What a DUF4440 Protein Asks of a Minibinder

The target is a DUF4440 domain-containing protein from Alphaproteobacteria.

Target sequence: MVKHLLSALILSAGLAACQPEPQPVAEPEIPSEPVAEEATAEAPATAEEIIWAKELAIYEARGEGDISVYLENTADGFSAWPPFTDTPYGRDVLEAIGGGTNGGDQEELTMELVSFTQNGDSAIIYYQTHMTRSADGTPVDYRYEVTHTWANVDGEWQVLGGMARAMPERGEN

Starting binder, 71 residues: QNEEEEEVFEKLFDKLLKILGGSKSAREQRERFKIAFKLFMKGVFDEYDPDEIIENAPRWARLFLDELRAQ

Predicted starting complex, target first:
């Protein structure tokens, strides 16, 4: 910030001779203050951004063998329905499977948000996942389509239910 | 579909139970897991020979659990 030096020069230029029009370099200061400004131009996070960040965090923790992030983000009444069960299951099944420790730390998985819909305190998210390496380091090619319904409960978004299915690489036979 | 597939299934289901760790919750859900795992493995047996399945045994139990967790 070098404008101050320039200001001083101007002040001294005005002075003496013809004279004393010097006004001091009493510059006009900008009073302001540090005030700053602040850049609070950032809008608050949207429900889509919050929910997507939670979905990413859930998958990151699962990749490390930790189901607790998902469990902490389920609403009371959570239920989900895999294609290989006769009826939906609840949080009790997630609790039962959360003790798995068969992974490792080599998982490679990417996620792509496909669509998001919100109506008040309810939201539905659709996304795709693609695992290219399992936690033990084995190359794989697992692709899923996932949907979750989220509810805002007392200011906190929580998963109320969902389904996921494997993406066919071709039509069914 | 045959005795070999049944033997493979039982080995994989035993591995799944070991991964689940024998908690009270896992014991209470065991029959549900067995039925669900049979349906899951039906598709696997349609695409892979038993030897291929056993060679990758931990992967199938883990994939089943990952799919449950993705729901």

Nothing here was tested at the bench: the structures, and every verdict on binding, are a model's predictions.

1. What happens when helix 2 of the binder takes Arg32→Glu while helix 3 takes Arg59→Leu? The modelled interface deteriorates sharply, and the starting design stays as the template. In the template, the binder's Arg32 lies against the target's Val93, and its Arg59 makes only slight contact with the target's Thr138, Val140 and Tyr142. With both changes in place, the model no longer settles on a way for the two proteins to dock. A likely factor is charge: the target's acidic Asp92 is next to Val93, and Glu32 would bring a second negative charge to that area. Since the changes came together, the share of each is unknown.

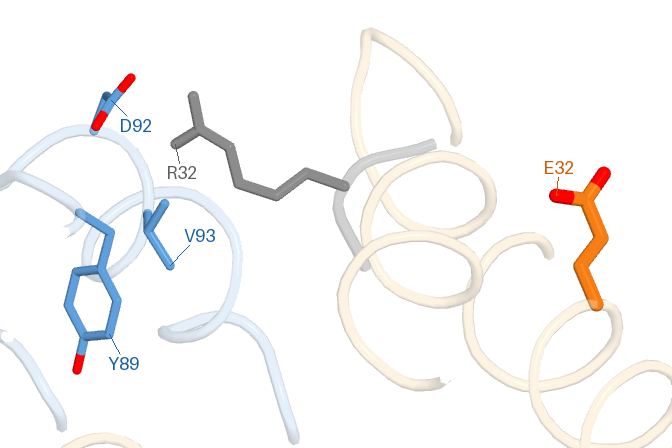
Arg32→Glu laid onto the earlier design's pose, with the old side chain in gray, the new one in orange, and the target's Tyr89, Asp92 and Val93 in blue. The close-ups each come from a single predicted structure, whose polar contacts are dashed; only those that persist from model to model count as bonds in the text.

2. Can the binder's last residue, in the loop after helix 3, become a lysine through Gln71→Lys? This candidate's modelled interface is far worse, so Gln71 remains. In the template, Gln71 rests against the target's Pro82, and its backbone hydrogen-bonds to the target's His148. The Lys71 version has no docked arrangement the model trusts. Perhaps a full positive charge is poorly suited to a spot beside a nonpolar proline, where an uncharged side chain sat before.

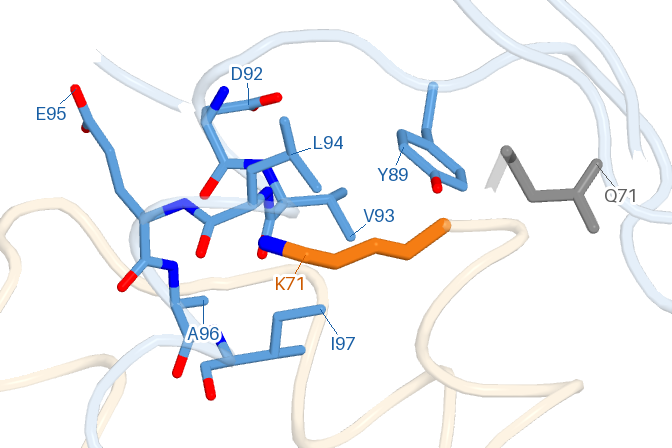
Gln71→Lys laid onto the earlier design's pose, with the target's Tyr89, Asp92, Val93, Leu94, Glu95, Ala96 and Ile97.

3. How does the middle of helix 3 respond to a large aromatic ring, Glu67→Trp? A steep deterioration follows in the modelled interface, and the template is unchanged. The binder's Glu67 lies against two aromatic residues of the target, Phe84 and Tyr144. One might expect tryptophan to suit such neighbors, yet the docking prediction loses its certainty. The side chain's much greater bulk may be more than this position can hold.

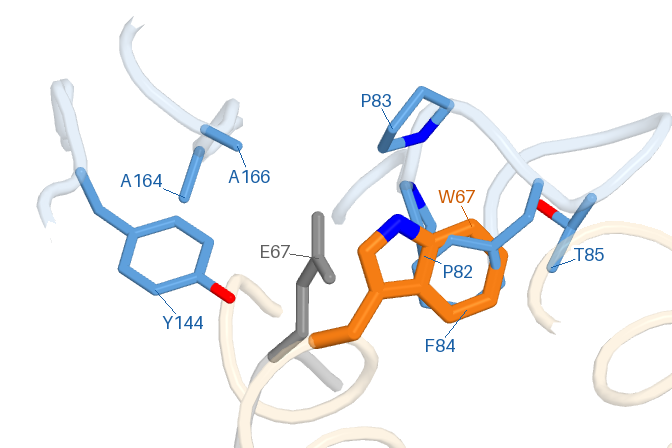
Glu67→Trp laid onto the earlier design's pose, with the target's Pro82, Pro83, Phe84, Thr85, Tyr144, Ala164 and Ala166.

4. What if two neighboring nonpolar residues of helix 2 turn polar, as Leu39→Asn/Phe40→Ser? The modelled interface again deteriorates by a wide margin, and both original residues stay. Leu39 and Phe40 of the binder each rest against the target's Phe84. With asparagine and serine there, the model finds no dependable pose. The probable reason is that small polar side chains give an aromatic ring much less nonpolar surface to pack with, though the pair doesn't show which loss matters more.

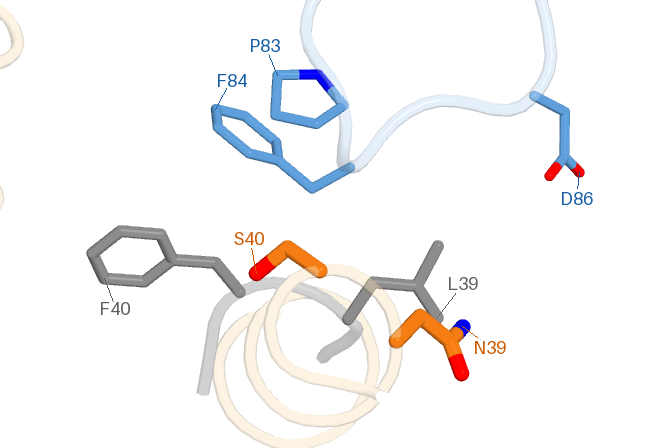
Leu39→Asn and Phe40→Ser laid onto the earlier design's pose, with the target's Pro83, Phe84 and Asp86.

5. Does the binder accept a larger residue in helix 2 together with a negative charge at its end, Ala36→Ile/Gln71→Glu? Predicted binding becomes far worse, and the template holds. Ala36 lies against the target's Phe84; Gln71 touches the target's Pro82 and bonds through its backbone to His148. Neither new residue can be placed with confidence. Extra bulk at 36, a charge at 71, or both could be responsible, and this candidate can't separate them.

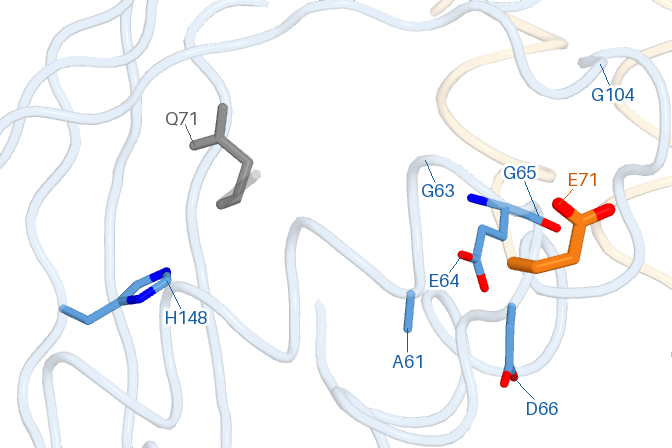
Gln71→Glu laid onto the earlier design's pose, with the target's Ala61, Gly63, Glu64, Gly65, Asp66, Gly104 and His148.

6. What does the pair Ile35→Glu/Arg69→Thr do, one change in helix 2 and the other in helix 3? The modelled interface improves, and this candidate becomes the new template. Ile35 had no lasting contact with the target, and Glu35 only grazes the target's Phe84. Arg69 had lain against the target's Arg62, Ile67 and Ile97; Thr69 keeps only Ile67. Nearby, the binder's Leu68 gains Val93 and gives up Pro82. Removing a positive charge from beside the target's own Arg62 may help, but the credit can't be divided between the two changes.

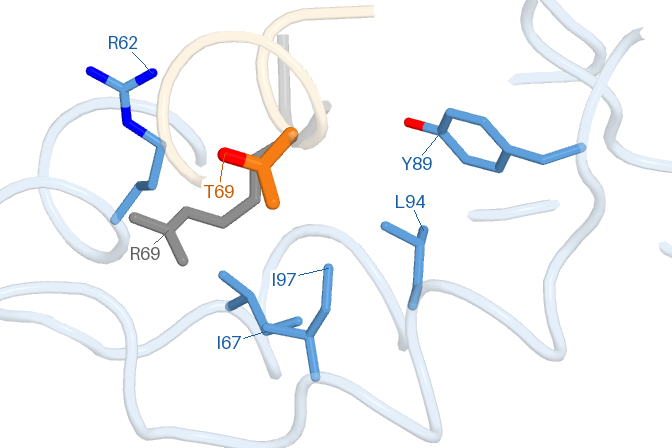
Arg69→Thr, with the target's Arg62, Ile67, Tyr89, Leu94 and Ile97.

7. What if the binder's last residue becomes nonpolar, Gln71→Met? The modelled interface improves once more, and Met71 joins the template. The backbone hydrogen bonds from residue 71 to the target's Tyr70 and His148 are kept. Gln71's side chain also bonded to the backbone of the target's Ala164, and that bond is lost. In exchange, Met71 reaches the target's Phe78, Ala80, Pro82, Tyr89 and Leu94. Since this change stands alone, the gain belongs to it, and the likely cause is a nonpolar side chain meeting a mostly nonpolar pocket. Some contacts made by the binder's Phe33, Leu39 and Leu68 disappear, without outweighing the benefit.

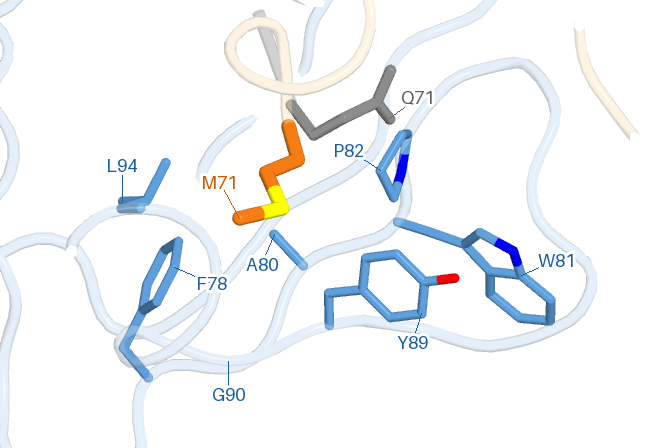
Gln71→Met, with the target's Phe78, Ala80, Trp81, Pro82, Tyr89, Gly90 and Leu94.

8. Can helix 3 take Arg62→Tyr/Leu68→Ile? The modelled interface deteriorates, though less drastically than in the earlier setbacks, and the template is kept. The side chain of the binder's Arg62 hydrogen-bonds to the backbone of the target's Asn102; Tyr62 turns up against Ala135 and Asp136 instead. Leu68 touches five target residues, and Ile68 loses three of them, Pro82, Tyr89 and Val93, while gaining Ile67. The lost hydrogen bond is one plausible cause, but the two changes can't be told apart.

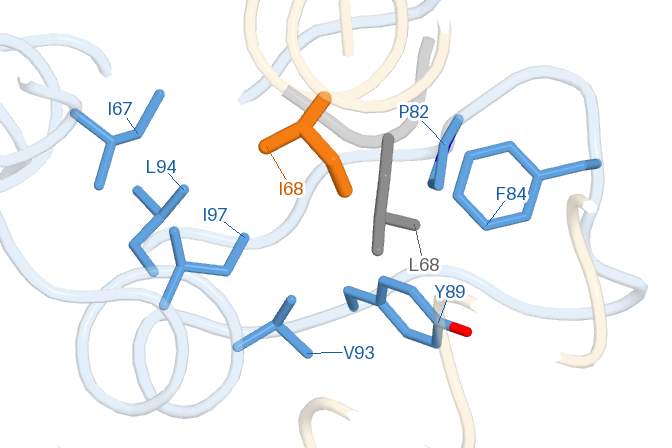
Leu68→Ile, with the target's Ile67, Pro82, Phe84, Tyr89, Val93, Leu94 and Ile97.

9. How does the template respond to Arg59→Ile/Met71→Tyr? Its modelled interface deteriorates severely, and neither change is carried forward. Arg59 of the binder had been hydrogen-bonded to the target's Tyr142, whereas Ile59 merely rests against Thr138. Tyr71 keeps the backbone bonds to Tyr70 and His148 but loses contact with Phe78, Tyr89 and Leu94, and the whole binder shifts. Isoleucine can't replace arginine's hydrogen bond, which may be part of the trouble; the rigid ring at 71 may be another part.

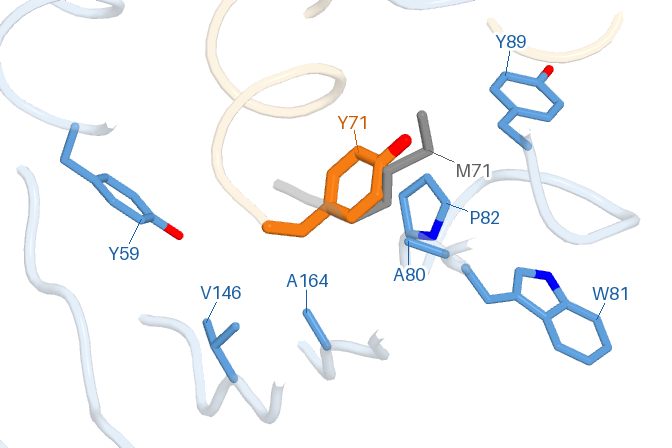
Met71→Tyr, with the target's Tyr59, Ala80, Trp81, Pro82, Tyr89, Val146 and Ala164.

10. What becomes of helix 3 with Asp66→Tyr? Predicted binding collapses to far below the template's, so Asp66 stays. This aspartate forms a salt bridge with the target's Arg62. Tyrosine has no negative charge to offer that arginine, which probably explains much of the loss, and the model can't place the altered binder with any assurance.

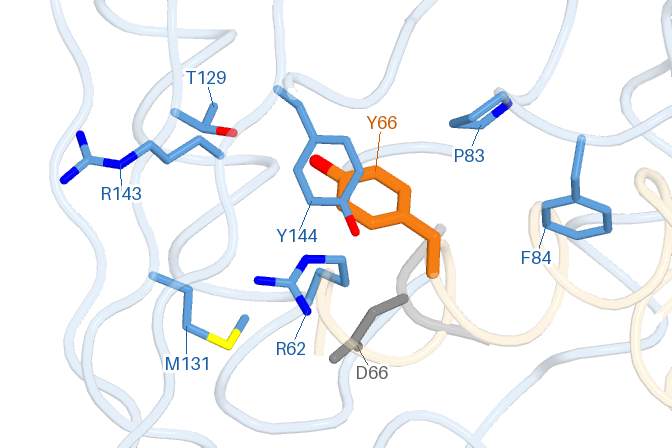
Asp66→Tyr laid onto the earlier design's pose, with the target's Arg62, Pro83, Phe84, Thr129, Met131, Arg143 and Tyr144.

11. Would a smaller residue in helix 2 and an aromatic one in helix 3, Leu39→Ala/Glu67→Tyr, suit the target? The modelled interface is much the worse for it, and the template stands. Leu39 lies against the target's Thr85 and Asp86, while Ala39 meets Phe84. Glu67 touches Pro83, Phe84 and Tyr144 and also hydrogen-bonds to Tyr144. Tyr67 stays among the target's aromatic residues, adding Tyr142, but that hydrogen bond is gone. Its loss may count for more than the extra ring contact, although the change at 39 clouds the picture.

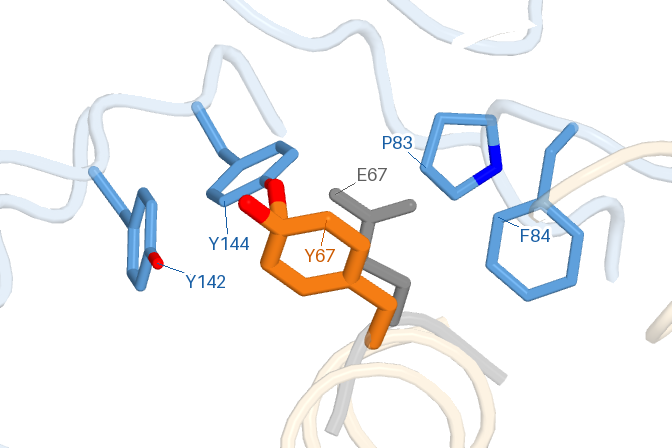
Glu67→Tyr, with the target's Pro83, Phe84, Tyr142 and Tyr144.

12. What follows from reshaping helix 3 with Leu65→Ile/Ala70→Leu? The modelled interface improves, and the pair enters the template. Leu65 had rested against the target's Ile97; Ile65 sits against Gly100 and Thr101. Ala70 had made only faint contact, but Leu70 lies firmly against the target's Tyr59, Pro83, Tyr144 and Ala164. The binder's Arg62 also gains a hydrogen bond to the backbone of Thr101, while Leu20 lets go of Ile97. Leucine's larger nonpolar surface at 70 is a reasonable explanation, but the two changes were never separated.

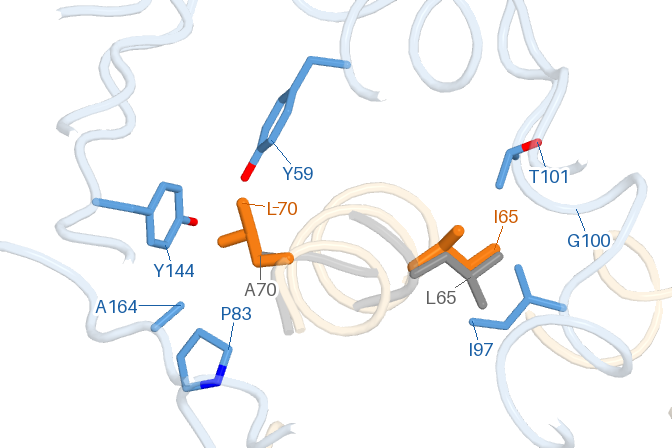
Ala70→Leu and Leu65→Ile, with the target's Tyr59, Pro83, Ile97, Gly100, Thr101, Tyr144 and Ala164.

13. Is the negative charge at 67 enough if the side chain is one carbon shorter, Glu67→Asp? The modelled interface deteriorates greatly, and glutamate stays. Yet Asp67 shows the same contacts as Glu67: the target's Pro83, Phe84 and Tyr144, with the hydrogen bond to Tyr144 intact. The only recorded loss is between the binder's Leu70 and Pro83. The shorter reach may strain the fit, but the contacts alone don't account for so large a drop.

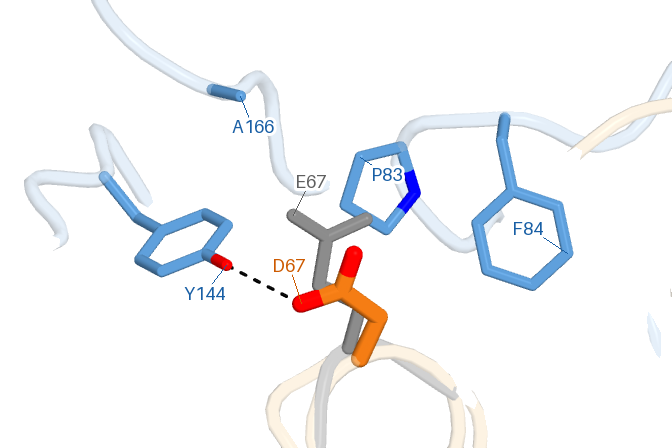
Glu67→Asp, with the target's Pro83, Phe84, Tyr144 and Ala166.

14. Does it matter whether position 68 of helix 3 is leucine or methionine, as in Leu68→Met? The modelled interface stays essentially level, and the template keeps Leu68. Met68 touches the same four target residues, Pro82, Phe84, Tyr89 and Ile97. Around it, the binder's Leu20, Phe64 and Ile65 gain contact with Ile97, while Arg62 loses its hydrogen bonds to the backbones of Thr101 and Asn102. Similar size and nonpolar character probably make the two residues interchangeable here.

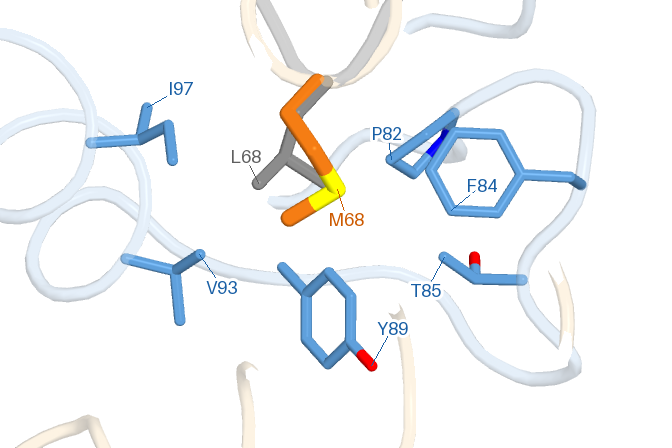
Leu68→Met, with the target's Pro82, Phe84, Thr85, Tyr89, Val93 and Ile97.

15. With the template now altered at 65 and 70, how does Asp66→Tyr fare? The modelled interface deteriorates just as heavily as when this change was made on the earlier template, and Asp66 remains. It still pairs with the target's Arg62, even with the target's like-charged Glu107 close by. Once more, tyrosine leaves the model without a convincing pose, in keeping with a need for negative charge.

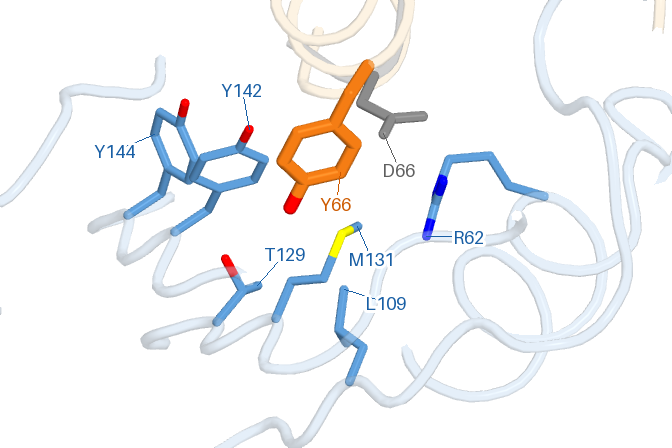
Asp66→Tyr, with the target's Arg62, Leu109, Thr129, Met131, Tyr142 and Tyr144.

16. What does removing a single methyl group from helix 2 do, through Ala36→Gly? The modelled interface is far worse, and the template is retained. Ala36 lies against the target's Tyr89, while Gly36 has no lasting contact. The binder shifts, its Arg62 loses the hydrogen bonds to the backbones of Thr101 and Asn102, and Leu70 leaves Pro83. Glycine also makes helices more flexible, which may add to the damage.

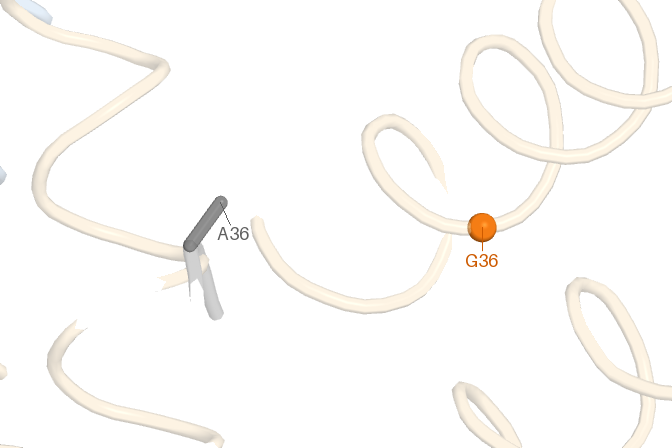
Ala36→Gly, with the old binder laid onto the new pose; no target residue is close enough to be drawn.

The best design overall is the template from the twelfth candidate, carrying Ile35→Glu, Arg69→Thr, Gln71→Met, Leu65→Ile and Ala70→Leu. Its predicted binding is far better than the starting design's.

Final binder: QNEEEEEVFEKLFDKLLKILGGSKSAREQRERFKEAFKLFMKGVFDEYDPDEIIENAPRWARLFIDELTLM

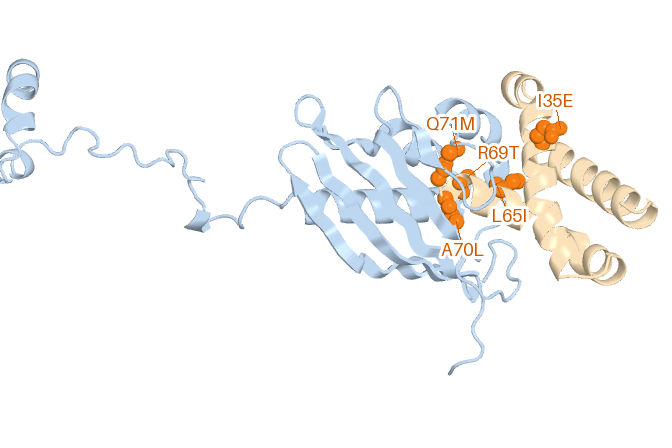
The whole final complex, with the target in pale blue, the binder in pale orange, and the side chains that differ from the start as orange spheres.

What does this target want from a binder? The predictions favor a third helix that combines nonpolar contacts with a few well-placed charges. Position 66 needs a negative charge to face the target's Arg62; tyrosine failed there on two templates. Position 67 favors glutamate in particular: tryptophan and aspartate each failed alone, and tyrosine failed alongside another change. Position 68 accepts leucine or methionine, while isoleucine was tried only in a pair that did worse. At 71, methionine suits the nonpolar pocket. Lysine is best avoided there, and probably glutamate and tyrosine too, though those two were tried only in pairs.

Leucine at 70 and isoleucine at 65 are favored together, as are threonine at 69 and glutamate at 35, with the credit unsettled within each pair. Arginines at 59 and 62 appear useful for their hydrogen bonds, and arginine at 32 for its pairing with the target's Asp92 in the final model, but none was replaced on its own. In helix 2, alanine at 36 seems to fit closely: glycine failed alone, and isoleucine failed in a pair. Positions 39 and 40 look best left nonpolar, facing the target's Phe84 and its surroundings.